# Mutating a nanobody against a Clostridioides difficile endonuclease

Target, an endonuclease from Clostridioides difficile (possibly one domain of it): MYFTYIIRCKDDSLYTGYTSNIVRRMNEHKLGINSKYTRAKGFEKLEVYFVTNTKSNAMKLEYYIKKLTRNKKLSIIKTQVYL

Starting binder, a 118-residue nanobody: EVQLVESGGGLVQPGGSLRLSCAASDYTFSNYRVGWYRQAPGKGREFVAAIIVGDFTDYADSVKGRFTISRDNSKNTVYLQMNSLRAEDTAVYYCAARGARPGSYEYWGQGTQVTVSS

Predicted complex (target, then binder):
Amino acid sequence: MYFTYIIRCKDDSLYTGYTSNIVRRMNEHKLGINSKYTRAKGFEKLEVYFVTNTKSNAMKLEYYIKKLTRNKKLSIIKTQVYL
Amino acid sequence: EVQLVESGGGLVQPGGSLRLSCAASDYTFSNYRVGWYRQAPGKGREFVAAIIVGDFTDYADSVKGRFTISRDNSKNTVYLQMNSLRAEDTAVYYCAARGARPGSYEYWGQGTQVTVSS
């Protein structure tokens, strides 16, 4: 089971990633471990996550979300849409 | 409260086809991840397929190429087209739906029986 997620940083930026372990990965982001982006920007919260059965689909979904404009990402968060 | 109703199960011969439907009473169903799971007698529940908003689909290896999941948002319904059915596909099929926010509740239907037998 894999997870594609969007987190909000303290500077209000959005970061997209994927992981096999959402709890561990959020703890890493909170501590600024293994992510240069959230170490620099500060972790604020996990906004949404999407569950996939395969790593391949988690990576494809991450790529899809990363290409979206900020407004599209905010729309996903606001509507709580499960992609 | 979201209520999910599966339909379309039945008895079919090997190599046959069935289409399962999962309908919801809640207008927001189109925003949920909707998945199909199955449970054969004496076995644990296993993942079959899921549809994610934005046309992303996810399949178990055992059904890939034979099953197709799709969504009709105008009817608030998700379909599982099952082709080339085999005896090992015999199970109770459940749909489940869940939102993307952490801590979201997962809703389950009551299940529909699919039996593949000569």
């Amino acid at each position: 089971m894999y997870f594609t997620y969007i987190i909000r940083c303290k500077d209000d930026s959005l970061y997209t990633g994927y992981t096999s372990n959402i709890v561990r990965r959020m703890n890493e982001h909170k501590l600024g471990i293994n992510s240069k982006y959230t170490r620099a920007k500060g972790f604020e919260k996990l906004e949404v996550y999407f569950v996939t059965n395969t790593k391949s689909n988690a990576m494809k979904l991450e790529y899809y979300i990363k290409k979206l404009t900020r407004n599209k990402k905010l729309s996903i968060i606001k509507t709580q849409v499960y992609l | 409260e979201v209520q999910l109703v599966e339909s379309g199960g039945g008895l079919v011969q090997p190599g046959g086809s069935l289409r399962l439907s999962c309908a919801a009473s809640d207008y927001t169903f189109s925003n949920y991840r909707v998945g199909w799971y199955r449970q054969a007698p004496g076995k644990g529940r296993e993942f079959v397929a899921a549809i994610i908003v934005g046309d992303f689909t996810d399949y178990a290896d055992s059904v890939k190429g034979r099953f197709t999941i799709s969504r009709d948002n105008s009817k608030n319904t998700v379909y599982l087209q099952m082709n080339s059915l085999r005896a090992e596909d015999t199970a109770v099929y459940y749909c489940a739906a869940r939102g993307a926010r952490p801590g979201s509740y997962e809703y389950w239907g009551q299940g529909t029986q699919v039996t593949v037998s000569s």

The site comprised a target strand running from L46 to T52, the adjoining N53, a helical face carrying N57, K60, L61, Y64 and I65, and the stretch from S75 to L83. Initially, the binder's CDR3 lay against the strand and its CDR2 against N53 and the helical face, while R33 in CDR1 hydrogen-bonded to the backbone of target V51. Residues were numbered sequentially along each chain, without an antibody numbering scheme.

All structures and binding outcomes here were predicted by computer, and none was measured. Each step mutated the incumbent, meaning the best design so far, and was compared with it.

## CDR3 and the target strand

Step 1 was Y32L + R101W + P102L. Binder Y32 had grazed target Y82, R101 had packed against Q80, and P102 against L46 and Y49. The variant was predicted to bind more weakly, and the starting design stayed. No reliable pose emerged, so neither the new contacts nor the mutation responsible could be identified.

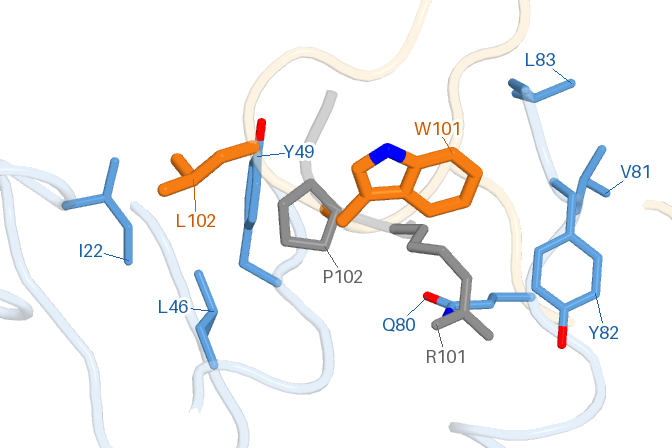
R101W and P102L beside target L46, Y49 and Q80, with old side chains in gray, new ones in orange and target residues in blue. These views use one predicted model apiece and draw its polar contacts as dashes; a bond that most other predictions lack is treated as absent in the text.

Step 2 combined D55F + A100P + Y107R. Binder D55 and Y107 had no lasting target contact, while A100 touched target V48, F50 and Q80 and shared a backbone hydrogen bond with Y49. Predicted affinity rose, and all three were carried forward. P100 kept that bond and packed against V48, F50 and T79; F55 brushed Y64, and R107 stayed free. Binder N31 gained target I76, and Y32 gained T79 and the Q80 backbone, although R101 left Q80. Proline may have stiffened the loop in a useful shape, but its share could not be separated out.

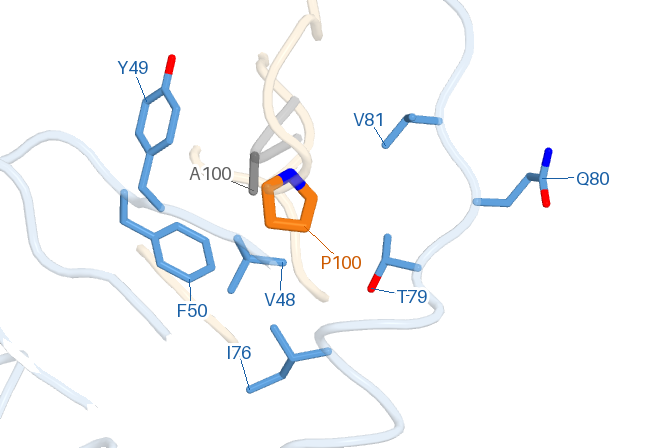
A100P beside target V48, Y49, F50 and T79.

Step 3 tried F56S + P100I + G103V. Binder F56 had rested on target N57, K60, L61 and Y64, P100 held the strand contacts just described, and G103 skimmed L83. The result was a large predicted loss, with no dependable pose, and the incumbent stood. Removing an aromatic ring or changing the loop's backbone preferences could each have contributed.

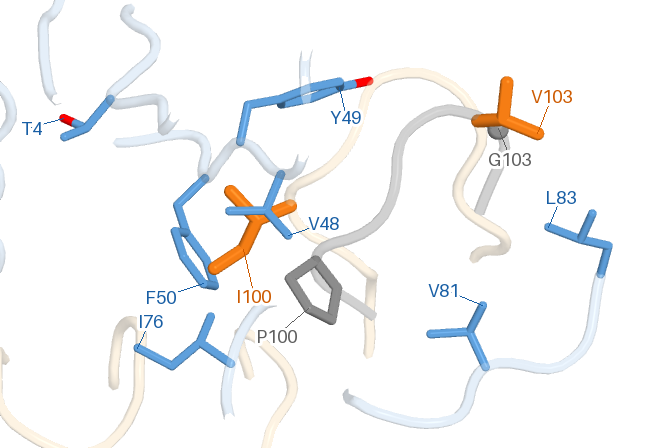
P100I and G103V near target V48, F50 and L83, with the variant overlaid on the incumbent's pose.

Step 4 made P102M alone, where the proline had packed against target L46, E47 and Y49. The modelled interface deteriorated sharply, and proline was retained. The variant could not be placed with confidence. Methionine is also nonpolar, so the position probably depended on proline's compact ring or its restraint of the backbone.

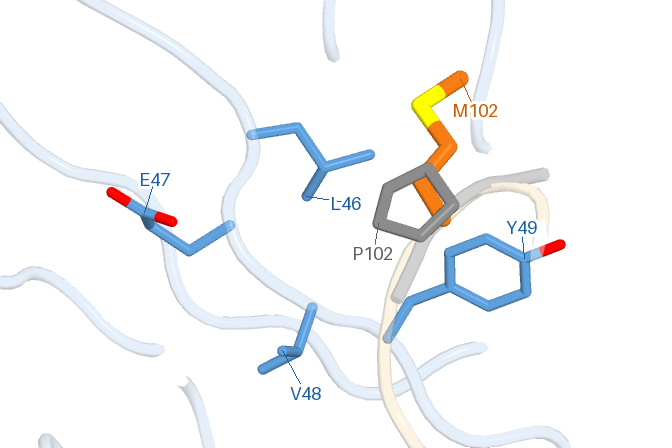
P102M beside target L46, E47 and Y49.

## The nonpolar patch around target F50

Step 5 paired Y27F + V53I. Binder Y27 had leaned on target Y82, and V53 on F50, Y64 and I76. The pair gave a predicted gain and joined the incumbent. F27 had no steady contact and I53 touched only F50, although binder F55 now packed properly against target Y64. With both mutated positions touching less, the contacts offered no clear explanation.

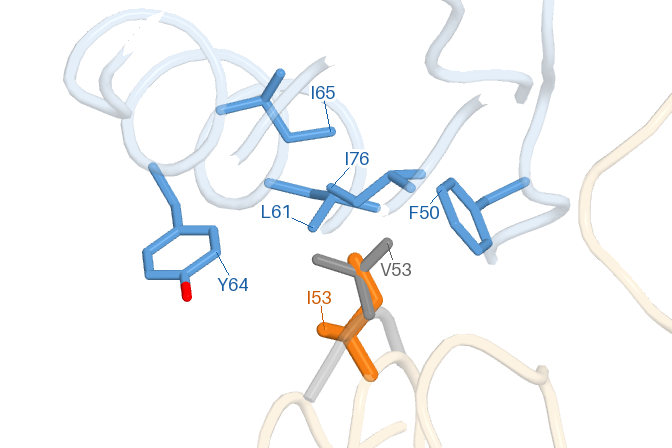
V53I among target F50, Y64 and I76.

Step 6 was I52V, at a binder residue that had contacted target F50 and L61. Predicted affinity fell, and isoleucine stayed. V52 reached only F50, while binder R98 lost its packing on target Y49 and R101 its hydrogen bond to the T79 backbone. Being one carbon smaller, valine probably filled this nonpolar space less well.

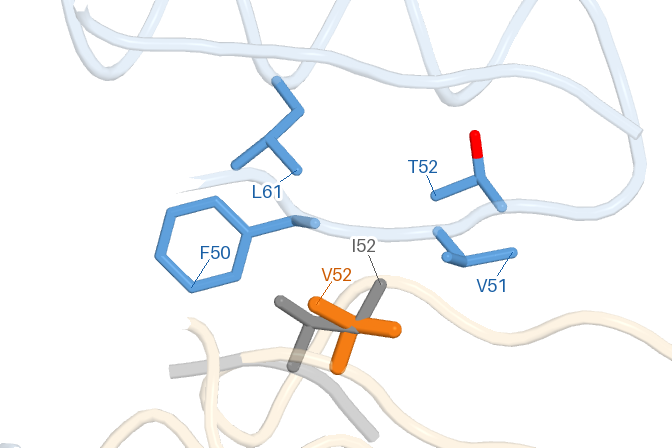
I52V beside target F50 and L61.

## Polar contacts and the aromatic rim

Step 7 introduced R101G. The arginine had by then been hydrogen-bonding to the backbone of target I77 and T79 and packing against V81. This design was predicted to bind far more weakly and was dropped. G101 merely brushed E47 and V48; binder Y32 also lost its bond to the target Q80 backbone, and P102 its contact with E47. Glycine had no side chain to reach the target backbone and may also have loosened CDR3.

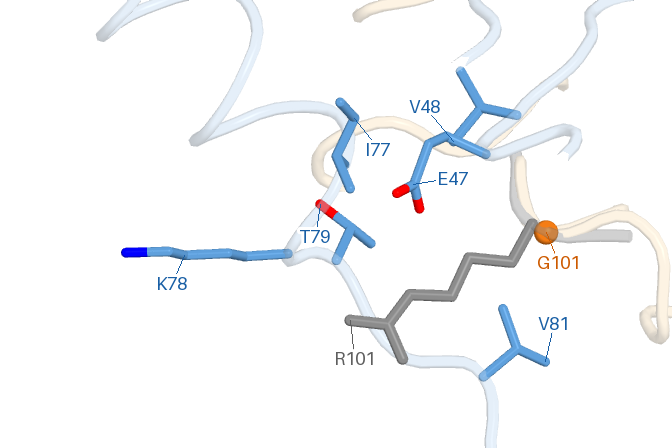
R101G with target I77, T79 and V81.

Step 8 tested D58R. Binder D58 had packed against target N53 and N57, hydrogen-bonding to the backbone of the first and also to the second. A large predicted loss followed, leaving the incumbent unchanged, and no trustworthy pose was found. Aspartate is a short hydrogen-bond acceptor, and a long, positively charged donor was probably unable to take over that role.

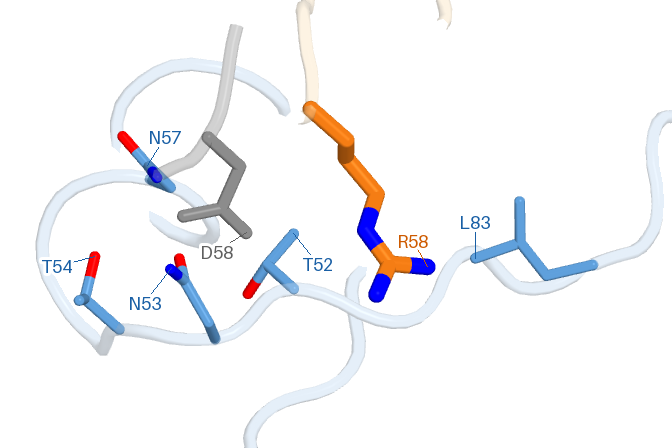
D58R beside target N53 and N57.

Step 9 combined Y32L + F55E + R101I. Binder Y32 had contacted target T79 and the Q80 backbone, F55 lay on Y64, and R101 engaged I77, T79 and V81. Predicted affinity fell steeply, and none of the three was kept. The pose was uncertain. Isoleucine's side chain cannot hydrogen-bond and glutamate is a poor substitute for an aromatic ring, but neither effect was isolated.

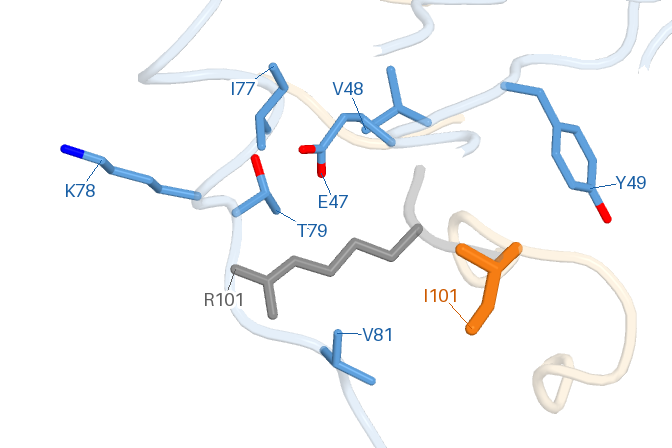
R101I near target I77, T79 and V81, with the variant overlaid on the incumbent's pose.

Step 10 made F56W + R101D + R107D. Binder F56 had packed against target K60 and L61, R101 had the same partners as before, and R107 had come to rest on Y82. The modelled interface deteriorated badly, with no convincing pose, and the incumbent remained. The bulkier ring or either charge reversal might have been responsible; aspartate, in particular, cannot donate hydrogen bonds to backbone carbonyls.

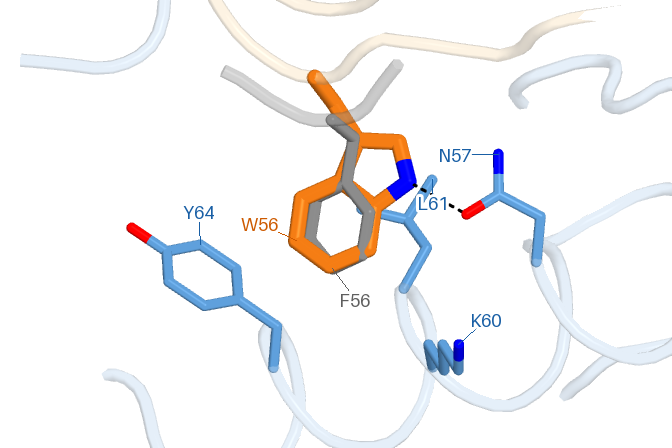
F56W beside target K60 and L61.

## The target's C-terminal stretch

Step 11 was Y32I, replacing the tyrosine that packed against target T79 and hydrogen-bonded to the Q80 backbone. The variant was predicted to bind more tightly and became the incumbent. I32 settled against target V81, and binder N31 gained hydrogen bonds to target K72 and S75. Binder R101 picked up packing on Q80 but lost its bond to the T79 backbone. The smaller, branched side chain apparently suited V81 and may have let CDR1 sit better. Leucine here had only been tried alongside other mutations, so it could not be compared directly.

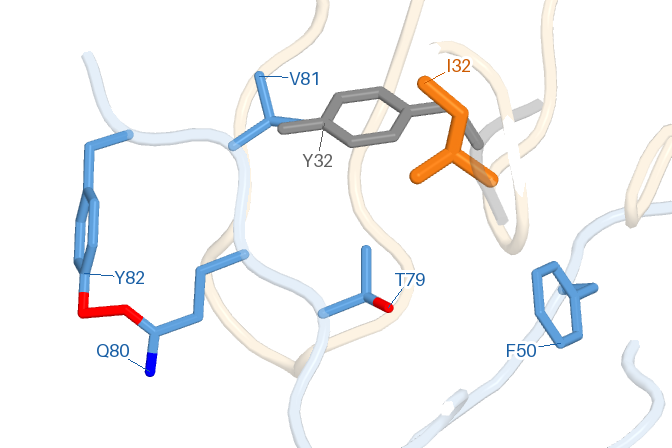
Y32I beside target T79, Q80 and V81.

Step 12 tried I53L. In this incumbent, binder I53 touched target F50, I65 and I76. The modelled interface improved, and leucine was adopted. It touched the same three residues, so the contacts alone did not account for the change. Moving the side chain's branch point outward may have matched the shape of the patch better.

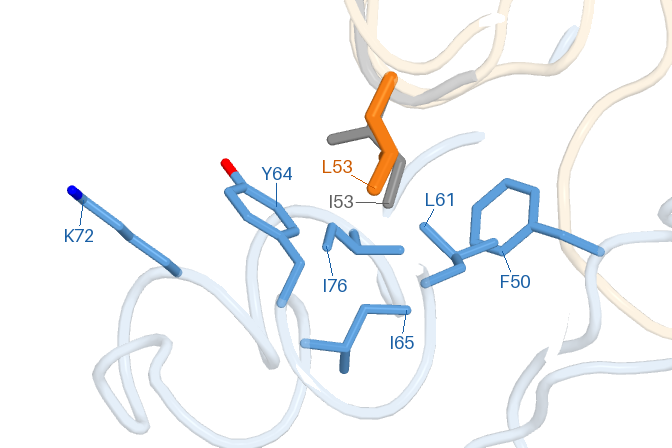
I53L among target F50, I65 and I76.

Step 13 paired F27L + R101Q. Binder F27 had only grazed target V81, while R101 hydrogen-bonded to the I77 backbone and packed against K78 and Q80. Predicted affinity was essentially unchanged, and the incumbent was kept. L27 packed against V81, and Q101 bonded to the backbone of both I77 and T79. Set beside the glycine result, this suggested that position 101 needed reach and a hydrogen-bond donor more than a charge, though F27L could have masked a cost.

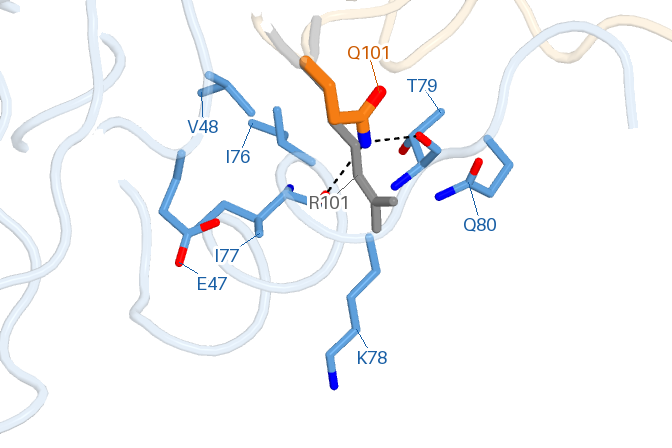
R101Q beside target I77, K78, T79 and Q80.

## CDR2 and the helical face

Step 14 revisited I52V, now with leucine next door at binder position 53. I52 still contacted target F50 and L61. The outcome was a predicted loss, so isoleucine again stayed. This time valine touched both partners, and no missing contact explained the result. Two losses in different backgrounds suggested that how fully the space was filled mattered more than which residues were touched.

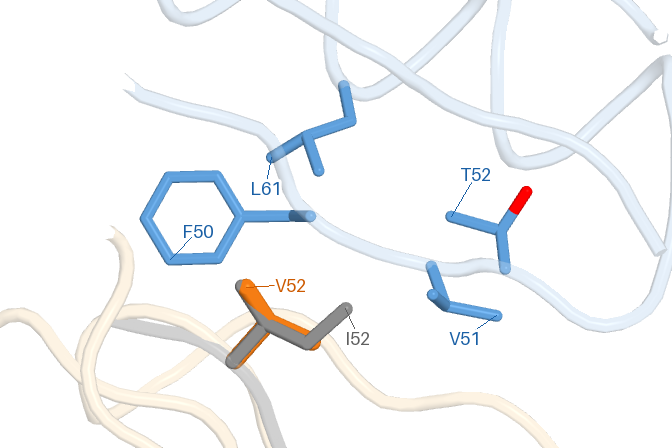
I52V with target F50, V51 and L61.

Step 15 introduced F55R + F56D. Binder F55 had lain against target Y64, and F56 against N57, K60 and L61. The design was predicted to bind much more weakly and was set aside. It had no reliable pose. Although aspartate might in principle pair with target K60, the two charged residues probably could not replace the rings' broad nonpolar packing.

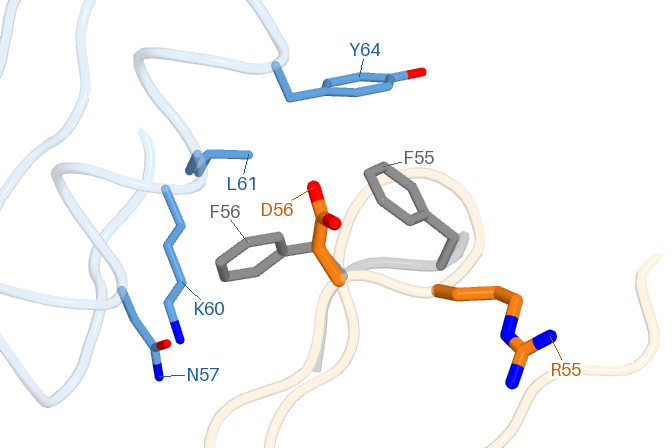
F55R and F56D near target K60, L61 and Y64, with the variant overlaid on the incumbent's pose.

Step 16 was I52R, again at the binder residue touching target F50 and L61. Predicted affinity dropped sharply, no credible pose was obtained, and the incumbent held. Arginine would likely have forced a bulky, charged group into a nonpolar space that isoleucine had fitted closely.

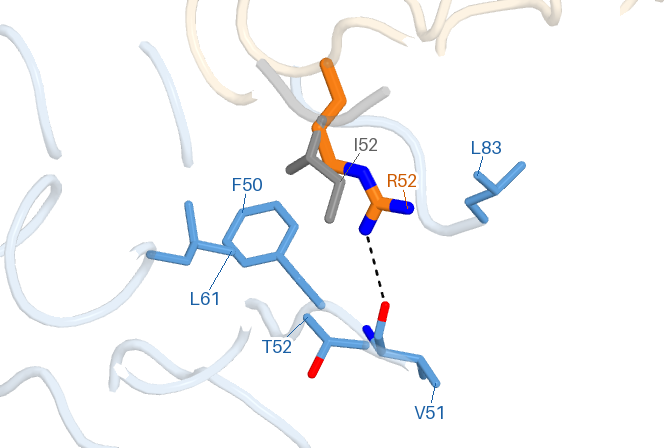
I52R beside target F50 and L61.

Step 17 combined F27L + N31K + L53Q. Binder F27 had brushed target V81; N31 hydrogen-bonded to S75 and T79 and packed against I76 and T79; L53 contacted F50, I65 and I76. The combination produced a large predicted loss and was not kept. L27 touched L83, K31 retained only packing on T79, and Q53 only F50. Binder P100 also lost target I76 and T79, and R101 its bond to the I77 backbone. Since F27L had appeared in a neutral pair, N31K and L53Q were the likelier causes, both having lost contact with target I76.

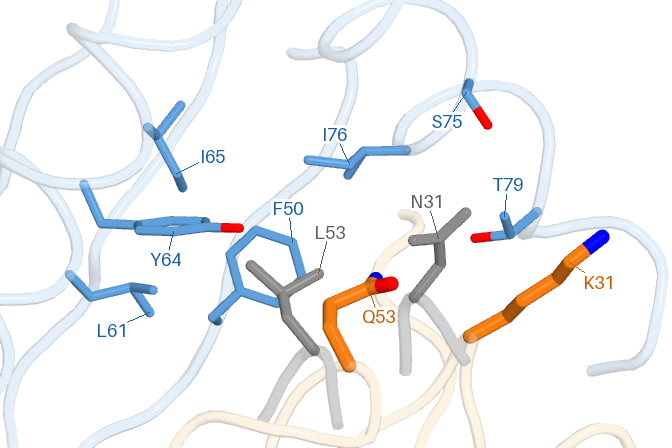
N31K and L53Q among target F50, I65, S75, I76 and T79.

## The whole interface

The best design came from step 12 and carried Y27F + Y32I + V53L + D55F + A100P + Y107R. It had a confidently modelled interface and was predicted to bind far more tightly than the starting nanobody.

Its sequence: EVQLVESGGGLVQPGGSLRLSCAASDFTFSNIRVGWYRQAPGKGREFVAAIILGFFTDYADSVKGRFTISRDNSKNTVYLQMNSLRAEDTAVYYCAARGPRPGSYERWGQGTQVTVSS

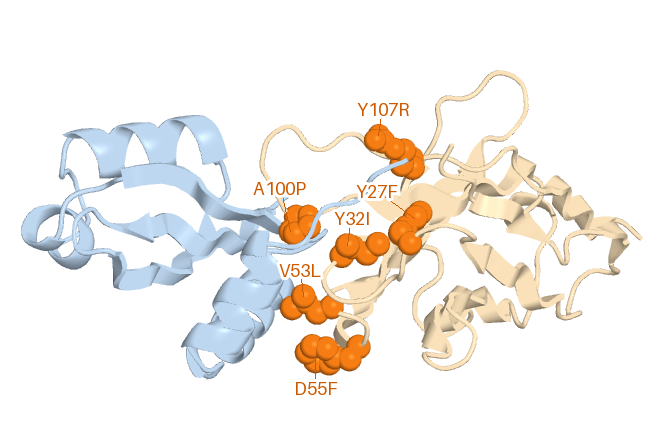
The final complex, with the target in pale blue, the binder in pale orange and side chains that differ from the start as orange spheres.

The predictions favored a closely fitted nonpolar centre: binder I52 against target F50 and L61, and binder L53 against F50, I65 and I76. Phenylalanines at binder 55 and 56 covered the helical face, and I32 suited target V81. Along the strand, the favored CDR3 had prolines at 100 and 102, with P100 bonded backbone to backbone with target Y49. Binder R33 and R98 also hydrogen-bonded to the strand but were never varied.

Around that centre, the predictions favored specific polar partners: a short acceptor, D58, for target N53 and N57; N31 for target S75 and T79; and a long donor at binder 101, arginine or possibly glutamine, for the target backbone near I77. Single mutations argued against shrinking or charging position 52, placing arginine at 58, removing the side chain at 101, and replacing P102 with methionine. Combined mutations argued, less directly, against lysine at 31 and polar or charged residues at 53, 55 and 56.